# Designing a minibinder against a CARDB domain-containing protein

The target is a CARDB domain-containing protein from Streptomyces.

Target sequence: MSQPGTATGTAGAADERWCEKVTVEFRNTGGAPARSGTVTFATHIIGGLGVDWGTVESTGPLPAPIDAGAARTGTYTVCVDAWRVPLGMHVETREVTAVSE

Starting minibinder: MKYYLFVLRKNGKTTIYMGPKDASKKEKRKVFREMIKDLSKEERRRARKLFRKFLKDIEKGGLAYESDGGKNIYFYSPEDALLN

Here is the predicted structure of the unmutated complex.
């Protein structure tokens, strides 16, 4: 069974309920460096019973350059507007995509 | 250059394997096997089903996306760049 994050001491923490720290390891499996790019996050507002109330997109930089065969880590703080996330709800960033040129 | 993305979310970590969209199926299969090597037997079985569908989607030439229900494993490939 899943382990929902029932942390009783976090209610009312204004910066955290509508924000999520997202850490992503990007592994370049290609033979050439990835020189630049943009990462897109789709963050879902999750309520009781796991109901998805909406999705907010945001972007951040790809941690370029990423050499051929190498990995780099990007750390992002992804937030939605606080009023979107009442007590008892939380955010989950469920989709991460990237484009590079 | 456009990239495919193979995304694994597990234990609070997100790993994205990115490589050239035009990599061969053999190369993509090699990356996929690396991605799933530490997963449980059940997780690997589900991932293989998704990956097979993803490879079929790629043959169509458009945007390809296959995901499990929890978005813990998904495969993405953009549209062909030659369509610009």
């Amino acid at each position: 069974m899943s382990q929902p994050g029932t942390a009783t001491g976090t209610a009312g923490a204004a910066d955290e309920r509508w924000c999520e720290k997202v850490t992503v390891e990007f592994r370049n499996t290609g033979g050439a460096p990835a020189r630049s790019g943009t990462v897109t996050f789709a963050t879902h507002i999750i309520g009781g019973l796991g109901v998805d109330w909406g999705t907010v997109e945001s972007t951040g930089p790809l941690p370029a350059p990423i050499d051929a065969g190498a990995a780099r880590t990007g750390t992002y703080t992804v937030c939605v507007d606080a009023w979107r996330v009442p007590l008892g709800m939380h955010v989950e960033t469920r989709e991460v995509t990237a484009v590079s040129e | 250059m456009k990239y495919y993305l193979f995304v694994l979310r597990k234990n609070g970590k997100t790993t994205i394997y990115m490589g050239p969209k035009d990599a061969s199926k053999k190369e993509k299969r090699k990356v996929f096997r690396e991605m799933i090597k530490d997963l449980s037997k059940e997780e690997r079985r589900r991932a293989r089903k998704l990956f097979r569908k993803f490879l079929k989607d790629i043959e169509k030439g458009g945007l390809a996306y296959e995901s499990d229900g929890g978005k813990n494993i998904y495969f993405y490939s953009p549209e062909d760049a030659l369509l610009n």

Every structure and outcome here comes from comparing computer predictions, and none is measured.

## Trial 1: p.Met1Arg, p.Tyr3Phe and p.Tyr17Glu

What do these replacements do to the strength of the complex?

Result: They are predicted to weaken it greatly.

In the starting binder, Tyr3 rests against target Ser100, which Met1 only grazes, and Tyr17 lies against target Arg27 and Thr29. The variant has no reliable modelled pose. Losing the ring at position 17 may matter, but the effects cannot be separated. The starting design remains the parent sequence, the best so far and the base for the next trial.

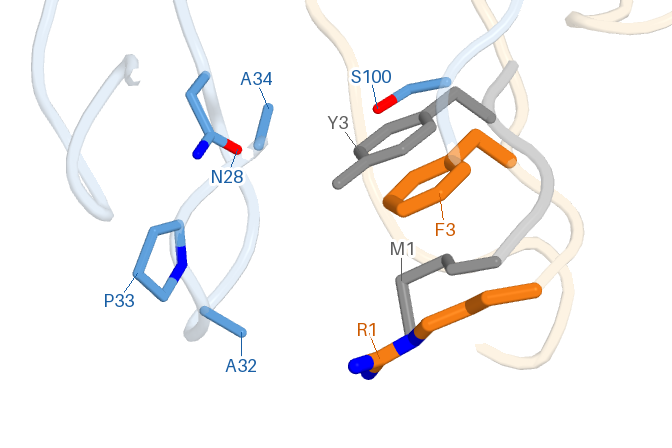
The p.Tyr3Phe and p.Met1Arg replacements are overlaid on the parent's pose near target Asn28 and Ser100, with old side chains gray, new ones orange and target residues blue. Throughout, dashed lines are the polar contacts of just the one model drawn; only those that persist from model to model count as bonds in the text.

## Trial 2: p.Met18Glu

Is this variant predicted to strengthen or weaken binding?

Result: It is predicted to weaken binding sharply, and is dropped.

Met18 sits in the binder's second strand, hydrogen-bonding backbone to backbone with target Arg27 and Thr29 while packing against target Phe26. With glutamate, no dependable pose emerges, plausibly because burying a charge beside an aromatic ring is costly.

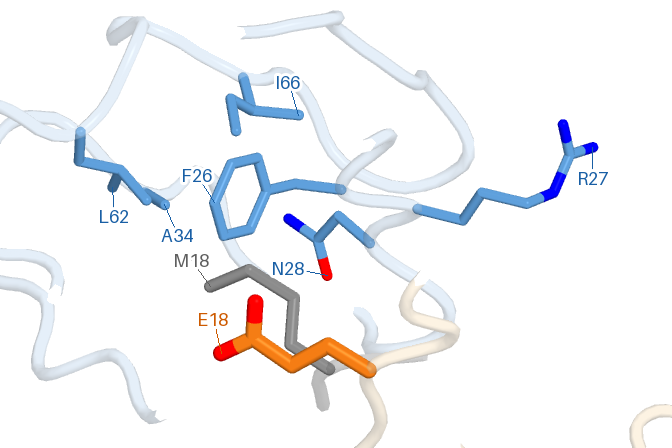
The p.Met18Glu site is shown with target Phe26, Arg27 and Ile66.

## Trial 3: p.Lys71Arg

Is this variant better, worse or the same as the parent sequence?

Result: Predicted binding is about the same, so the parent stays.

Binder Lys71, in a loop, forms a salt bridge with target Glu95. Arginine keeps the charge and the bridge, and its added packing against target Arg94 and Glu95 brings no evident benefit.

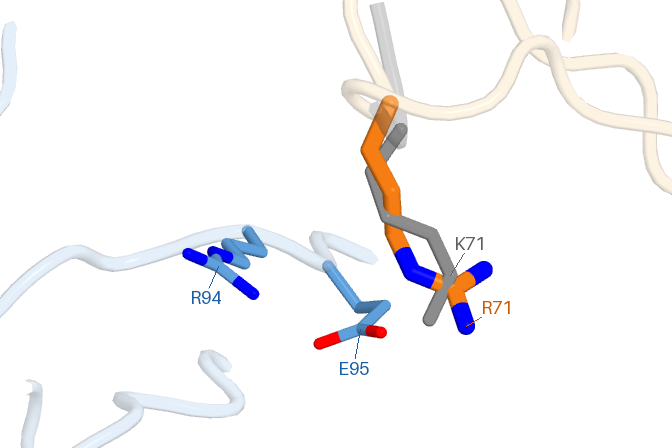
The p.Lys71Arg site is shown with target Arg94 and Glu95.

## Trial 4: p.Thr14His and p.Tyr17Trp

What does this pair do to the strength of the complex?

Result: It strengthens the modelled complex, and both replacements enter the parent sequence.

In the binder's second strand, His14 keeps threonine's contact with target Val24 and backbone pairing with Glu25. It also pairs with target Thr23 and reaches Val96. Binder Trp17 covers target Arg27 and Thr29, as tyrosine does. Longer strand pairing and a broader ring could each contribute.

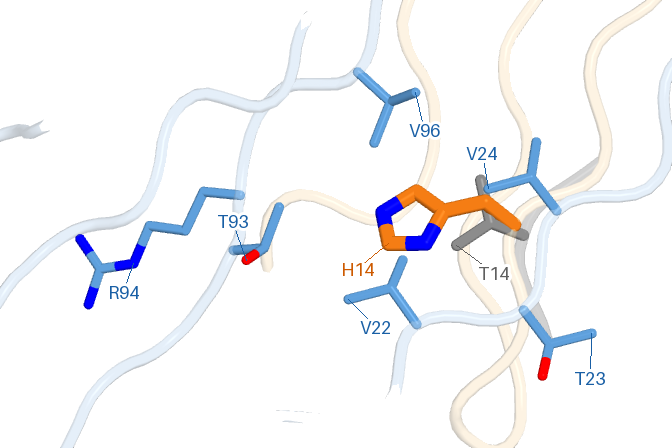
The p.Thr14His site is shown with target Thr23, Val24 and Val96.

## Trial 5: p.Pro78Tyr

Is this replacement expected to strengthen or weaken binding?

Result: It is expected to strengthen binding, and is carried forward.

In a binder loop, Pro78 brushes target Ala98, and tyrosine only skims Thr97 and Ala98. Elsewhere, binder His14 gains a hydrogen bond to the backbone of target Arg94, and binder Arg9 settles against that arginine despite their like charges. The benefit may be indirect, perhaps from freeing the loop of proline's constraint.

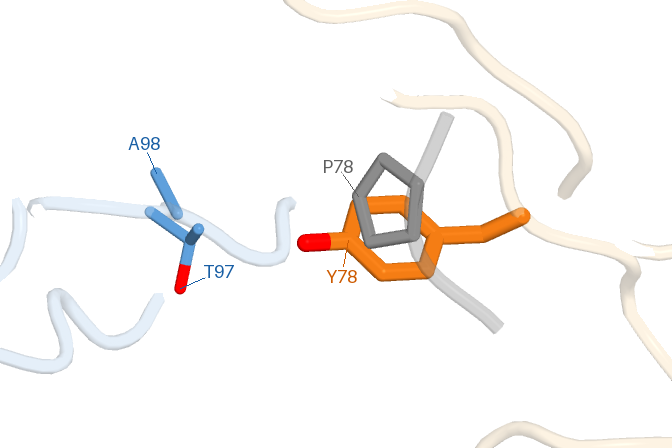
The p.Pro78Tyr site is shown with target Thr97 and Ala98.

## Trial 6: p.Gly19Val

Does this variant bind better, worse or the same as the parent sequence?

Result: Worse, by prediction, so it is set aside.

Gly19, in the binder's second strand, lightly touches target Thr29 and Gly30, while valine grazes only Thr29. Binder Tyr4, Arg9 and His14 lose hydrogen bonds to the target, which may outweigh new contacts made by binder Tyr74 and Tyr78.

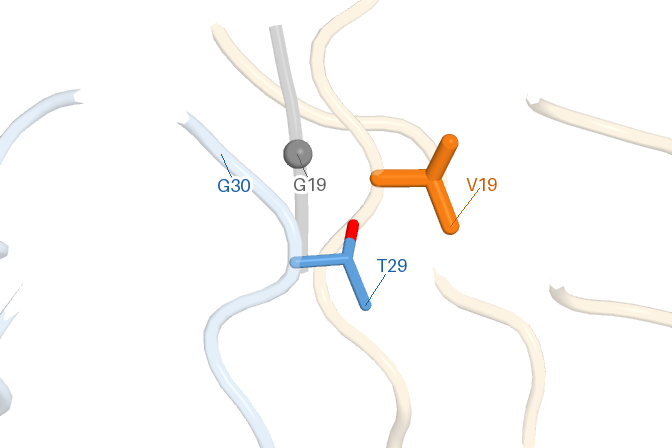
The p.Gly19Val site is shown with target Thr29 and Gly30.

## Trial 7: p.Gly19Pro, p.Tyr74Lys and p.Tyr76Ile

How do these replacements affect the strength of the complex?

Result: Predicted strength falls steeply, and none is kept.

In the binder's fourth strand, Tyr74 lies against target Glu95 and Tyr76 against target Thr97. The variant cannot be placed with confidence. Proline could distort the second strand, or the missing rings could cost packing.

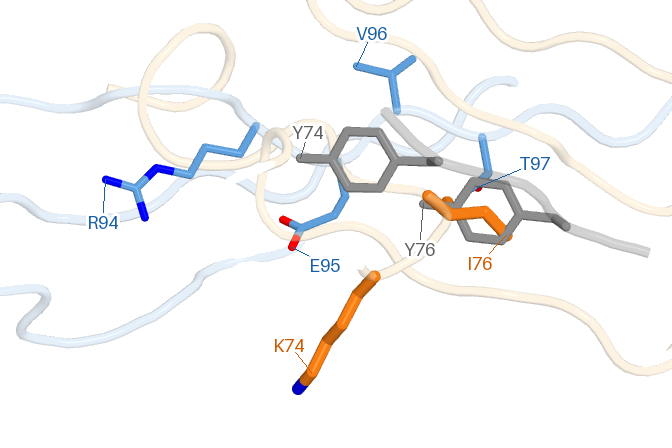
The p.Tyr76Ile and p.Tyr74Lys replacements are overlaid on the parent's pose near target Glu95 and Thr97.

## Trial 8: p.Gly19Val, p.Asp80Asn and p.Leu83Ile

Is this combination predicted to strengthen or weaken binding?

Result: It is predicted to strengthen binding, and becomes the parent sequence.

Binder Val19 again just grazes target Thr29. In the binder's tail, Asn80 brushes target Thr97 and Val99, where aspartate has no steady contact, and position 83 makes none before or after. Nearby, binder Glu79 and Leu82 gain packing against target Val99 and Ala42, respectively. Since p.Gly19Val alone fares worse, the tail replacements probably supply the gain, perhaps by repositioning their neighbours.

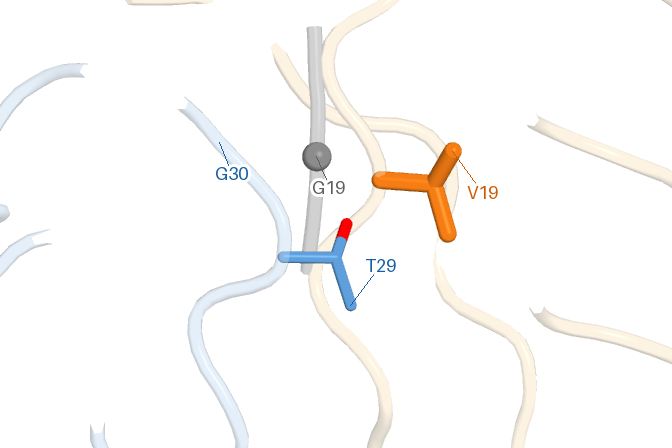
The p.Gly19Val site in this combination is shown with target Thr29 and Gly30.

## Trial 9: p.Ile16Leu and p.Tyr74Gln

Is this variant better, worse or the same for binding?

Result: About the same in the prediction, so neither replacement is adopted.

Binder Leu16 preserves backbone pairing with target Glu25 and Arg27 and packing against Phe26 and Val96, trading Val24 for Thr97. Binder Gln74 loses tyrosine's packing but still hydrogen-bonds to the backbone of target Arg94. Each seems to retain enough of the original chemistry.

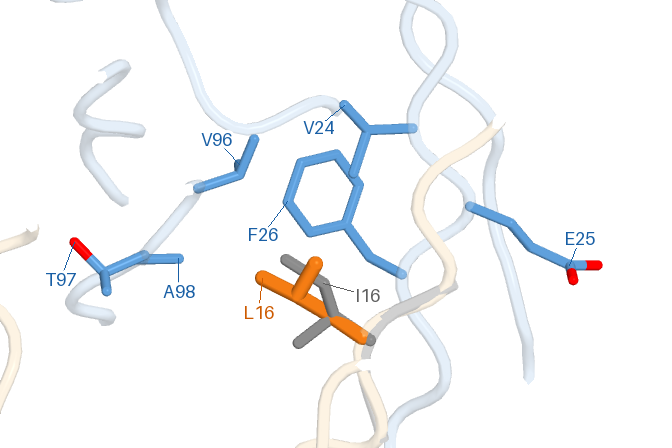
The p.Ile16Leu site is shown with target Val24, Phe26, Val96 and Thr97.

## Trial 10: p.Met18Asp

What does this replacement do to the complex?

Result: It greatly weakens the predicted complex, and is discarded.

Binder Met18 packs against target Phe26, whereas the aspartate variant yields no trustworthy pose. As with glutamate, a carboxylate appears poorly suited to this nonpolar spot.

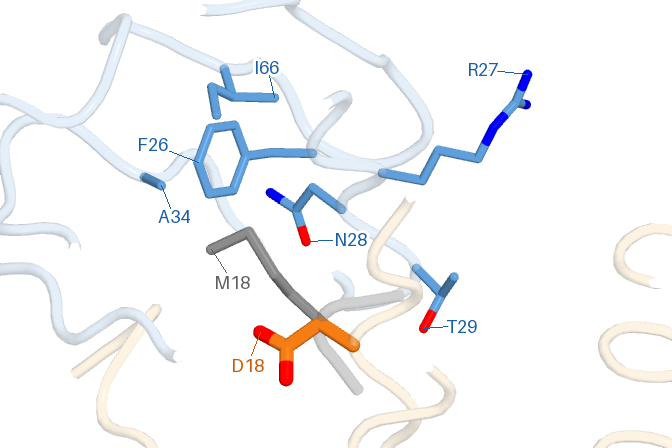
The p.Met18Asp site is shown with target Phe26, Thr29 and Ile66.

## Trial 11: p.Leu5Phe and p.Leu82Tyr

Is this pair expected to strengthen or weaken binding?

Result: It is expected to weaken binding, so both leucines stay.

In the binder's first strand, position 5 moves from target Thr97 to Ala98. Binder Leu82 nestles against target Ala42 and Glu57, but tyrosine finds no lasting contact. Either ring may be too bulky for its site.

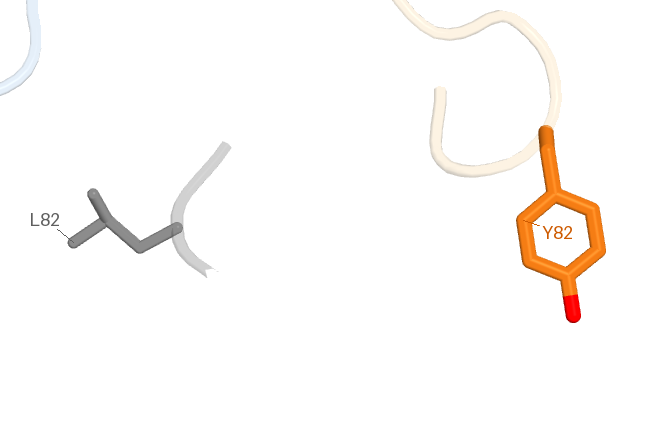
The p.Leu82Tyr site is shown with the old binder overlaid on the new pose.

## Trial 12: p.Val19Ile

Is this variant better, worse or the same as the parent sequence?

Result: Computed binding is about the same, and valine stays.

Either binder residue only skims target Thr29, so the extra carbon seems to have little to do. A new backbone hydrogen bond between binder Met1 and target Ser100 brings no clear advantage.

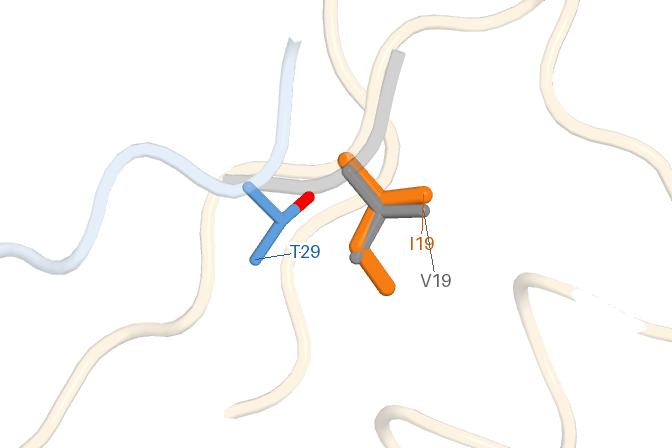
The p.Val19Ile site is shown with target Thr29.

## Trial 13: p.Arg9His, p.Glu79Asn and p.Asn80Val

What do these replacements do to the strength of the complex?

Result: Nothing notable is predicted, and the parent sequence stands.

Arg9, in the binder's first strand, forms a salt bridge with target Glu92 and hydrogen-bonds to the Thr93 backbone. Histidine loses both. Binder Asn79 keeps contact with target Val99 but drops a hydrogen bond to Thr97, and binder positions 80 and 82 disengage. The contacts do not readily explain this tolerance, though less repulsion from target Arg94 may compensate.

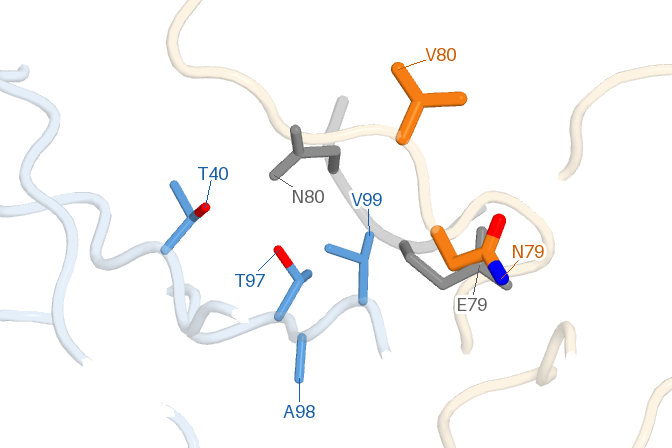
The p.Glu79Asn and p.Asn80Val sites are shown with target Thr97 and Val99.

## Trial 14: p.His14Ile, p.Trp17Tyr and p.Met18Leu

Is this variant predicted to strengthen or weaken binding?

Result: It is predicted to weaken binding substantially, and is dropped.

Binder Ile14 loses histidine's links to target Thr23, Arg94 and Val96. Binder Tyr17 still covers target Arg27 and Thr29, while binder Leu18 keeps its backbone bonds but leaves target Phe26. Positions 14 and 18 are both plausible causes.

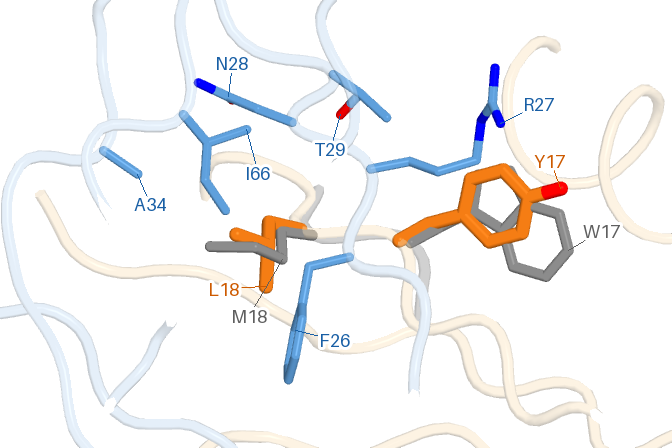
The p.Met18Leu and p.Trp17Tyr sites are shown with target Phe26, Arg27 and Thr29.

## Trial 15: p.His14Thr, p.Trp17Tyr and p.Val19Gly

Is restoring these starting residues better, worse or the same for binding?

Result: Far worse, as modelled, so the parent sequence is unchanged.

Binder Thr14 pairs with target Thr23 and Glu25 but misses Arg94 and Val96, while contacts at binder positions 17 and 19 change little. The pose shifts, and binder Arg9 loses its bridge to target Glu92. Backbone pairing alone seems insufficient to hold the parent's arrangement.

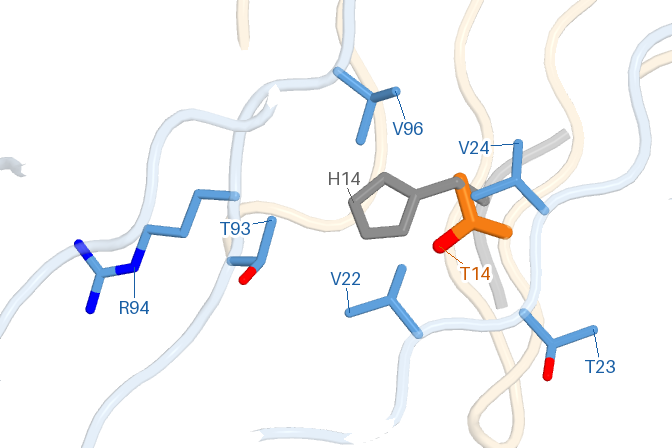
The p.His14Thr site is shown with target Thr23, Arg94 and Val96.

## Trial 16: p.Arg9Tyr and p.Glu79Ile

How does this pair affect the strength of the complex?

Result: Predicted strength drops heavily, and neither is kept.

Binder position 9 loses its hold on target Glu92, Thr93 and Arg94, and position 79 on Thr97 and Val99. The pose shifts and binder Leu82 comes away too. Trial 13 retains some contact at both edited sites, which may explain its milder outcome.

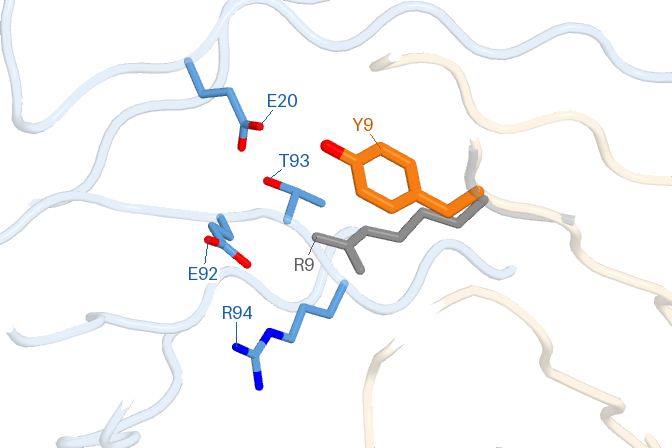
The p.Arg9Tyr site is shown with target Glu92, Thr93 and Arg94.

## Trial 17: p.Met18Glu, p.Val19Ile and p.Met35Phe

Is this combination expected to strengthen or weaken binding?

Result: It is expected to weaken binding severely, and is discarded.

No reliable pose emerges. Met35, in the binder's first helix, has no steady target contact in the parent, and p.Val19Ile alone is neutral. Glutamate beside target Phe26 is the likeliest cause, given trial 2.

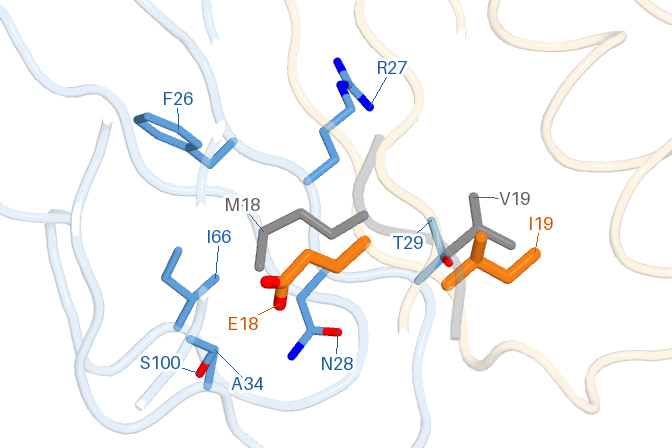
The p.Met18Glu and p.Val19Ile replacements are overlaid on the parent's pose near target Phe26 and Thr29.

## Trial 18: p.His14Ile

Is this variant better, worse or the same as the parent sequence?

Result: Predicted binding is far worse, so histidine stays.

Binder Ile14 retains target Val24 and Glu25 but loses Thr23, Arg94 and Val96, and binder Arg9 parts from target Glu92. This replacement alone could thus account for trial 14. Like threonine, isoleucine branches near the backbone and apparently cannot bridge the target's strands as histidine's polar ring does.

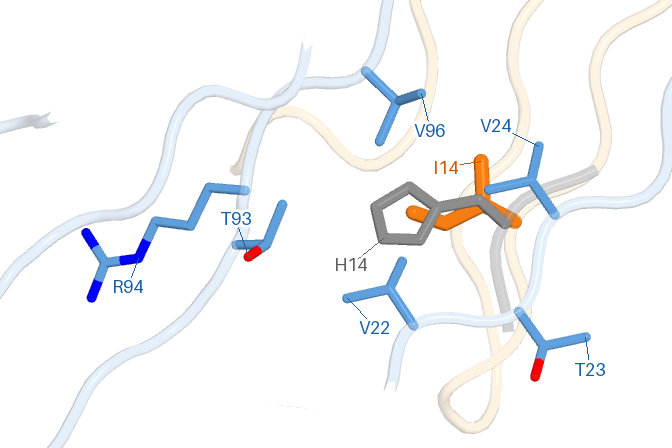
The p.His14Ile site is shown with target Thr23, Val24, Arg94 and Val96.

## Trial 19: p.Ile16Ser

What does this replacement do to the strength of the complex?

Result: It greatly weakens the modelled complex, and is dropped.

Binder Ser16 still pairs with target Glu25 and Arg27 and touches Phe26, but no longer reaches Val24 or Val96. With leucine tolerated in trial 9, this position appears to need hydrophobic bulk that small, polar serine lacks.

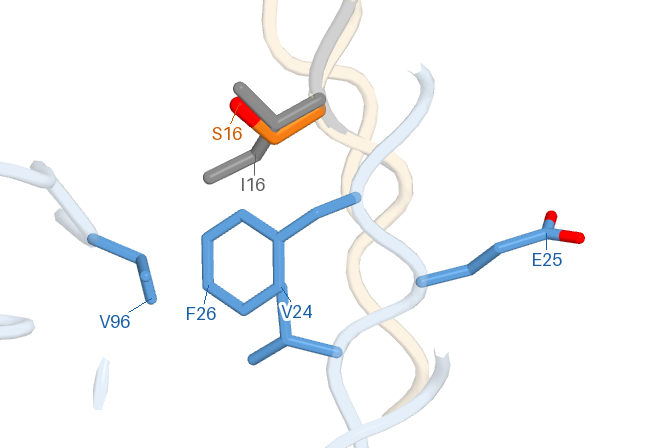
The p.Ile16Ser site is shown with target Val24, Phe26 and Val96.

## The best design

The design from trial 8 is the best overall, with predicted binding far better than the start. It carries p.Thr14His, p.Tyr17Trp, p.Gly19Val, p.Pro78Tyr, p.Asp80Asn and p.Leu83Ile.

Final sequence: MKYYLFVLRKNGKHTIWMVPKDASKKEKRKVFREMIKDLSKEERRRARKLFRKFLKDIEKGGLAYESDGGKNIYFYSYENALIN

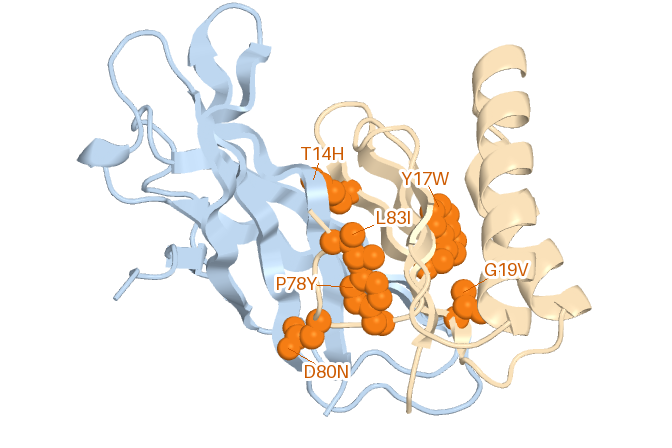
The final complex is shown with the target pale blue, the binder pale orange and side chains that differ from the start as orange spheres.

## What this target wants from a binder

The predictions favor a binder strand that pairs with the target's backbone from Thr23 to Thr29 and covers the nonpolar patch of Val24, Phe26 and Val96. On the binder, that means histidine at 14 to reach target Arg94 and Val96, isoleucine or possibly leucine at 16, and methionine at 18. An aromatic residue at 17 lies over target Arg27 and Thr29, though its contribution is never isolated.

Around that core, the predictions favor tyrosine over proline at binder position 78 and a tail that reaches target Val99. Binder positions 9 and 79 tolerate histidine and asparagine in one combination, and position 71 accepts lysine or arginine.

The choices they disfavor in the binder are an acidic residue at 18, serine at 16 and isoleucine at 14, along with aromatic rings at both 5 and 82, or Tyr9 combined with Ile79.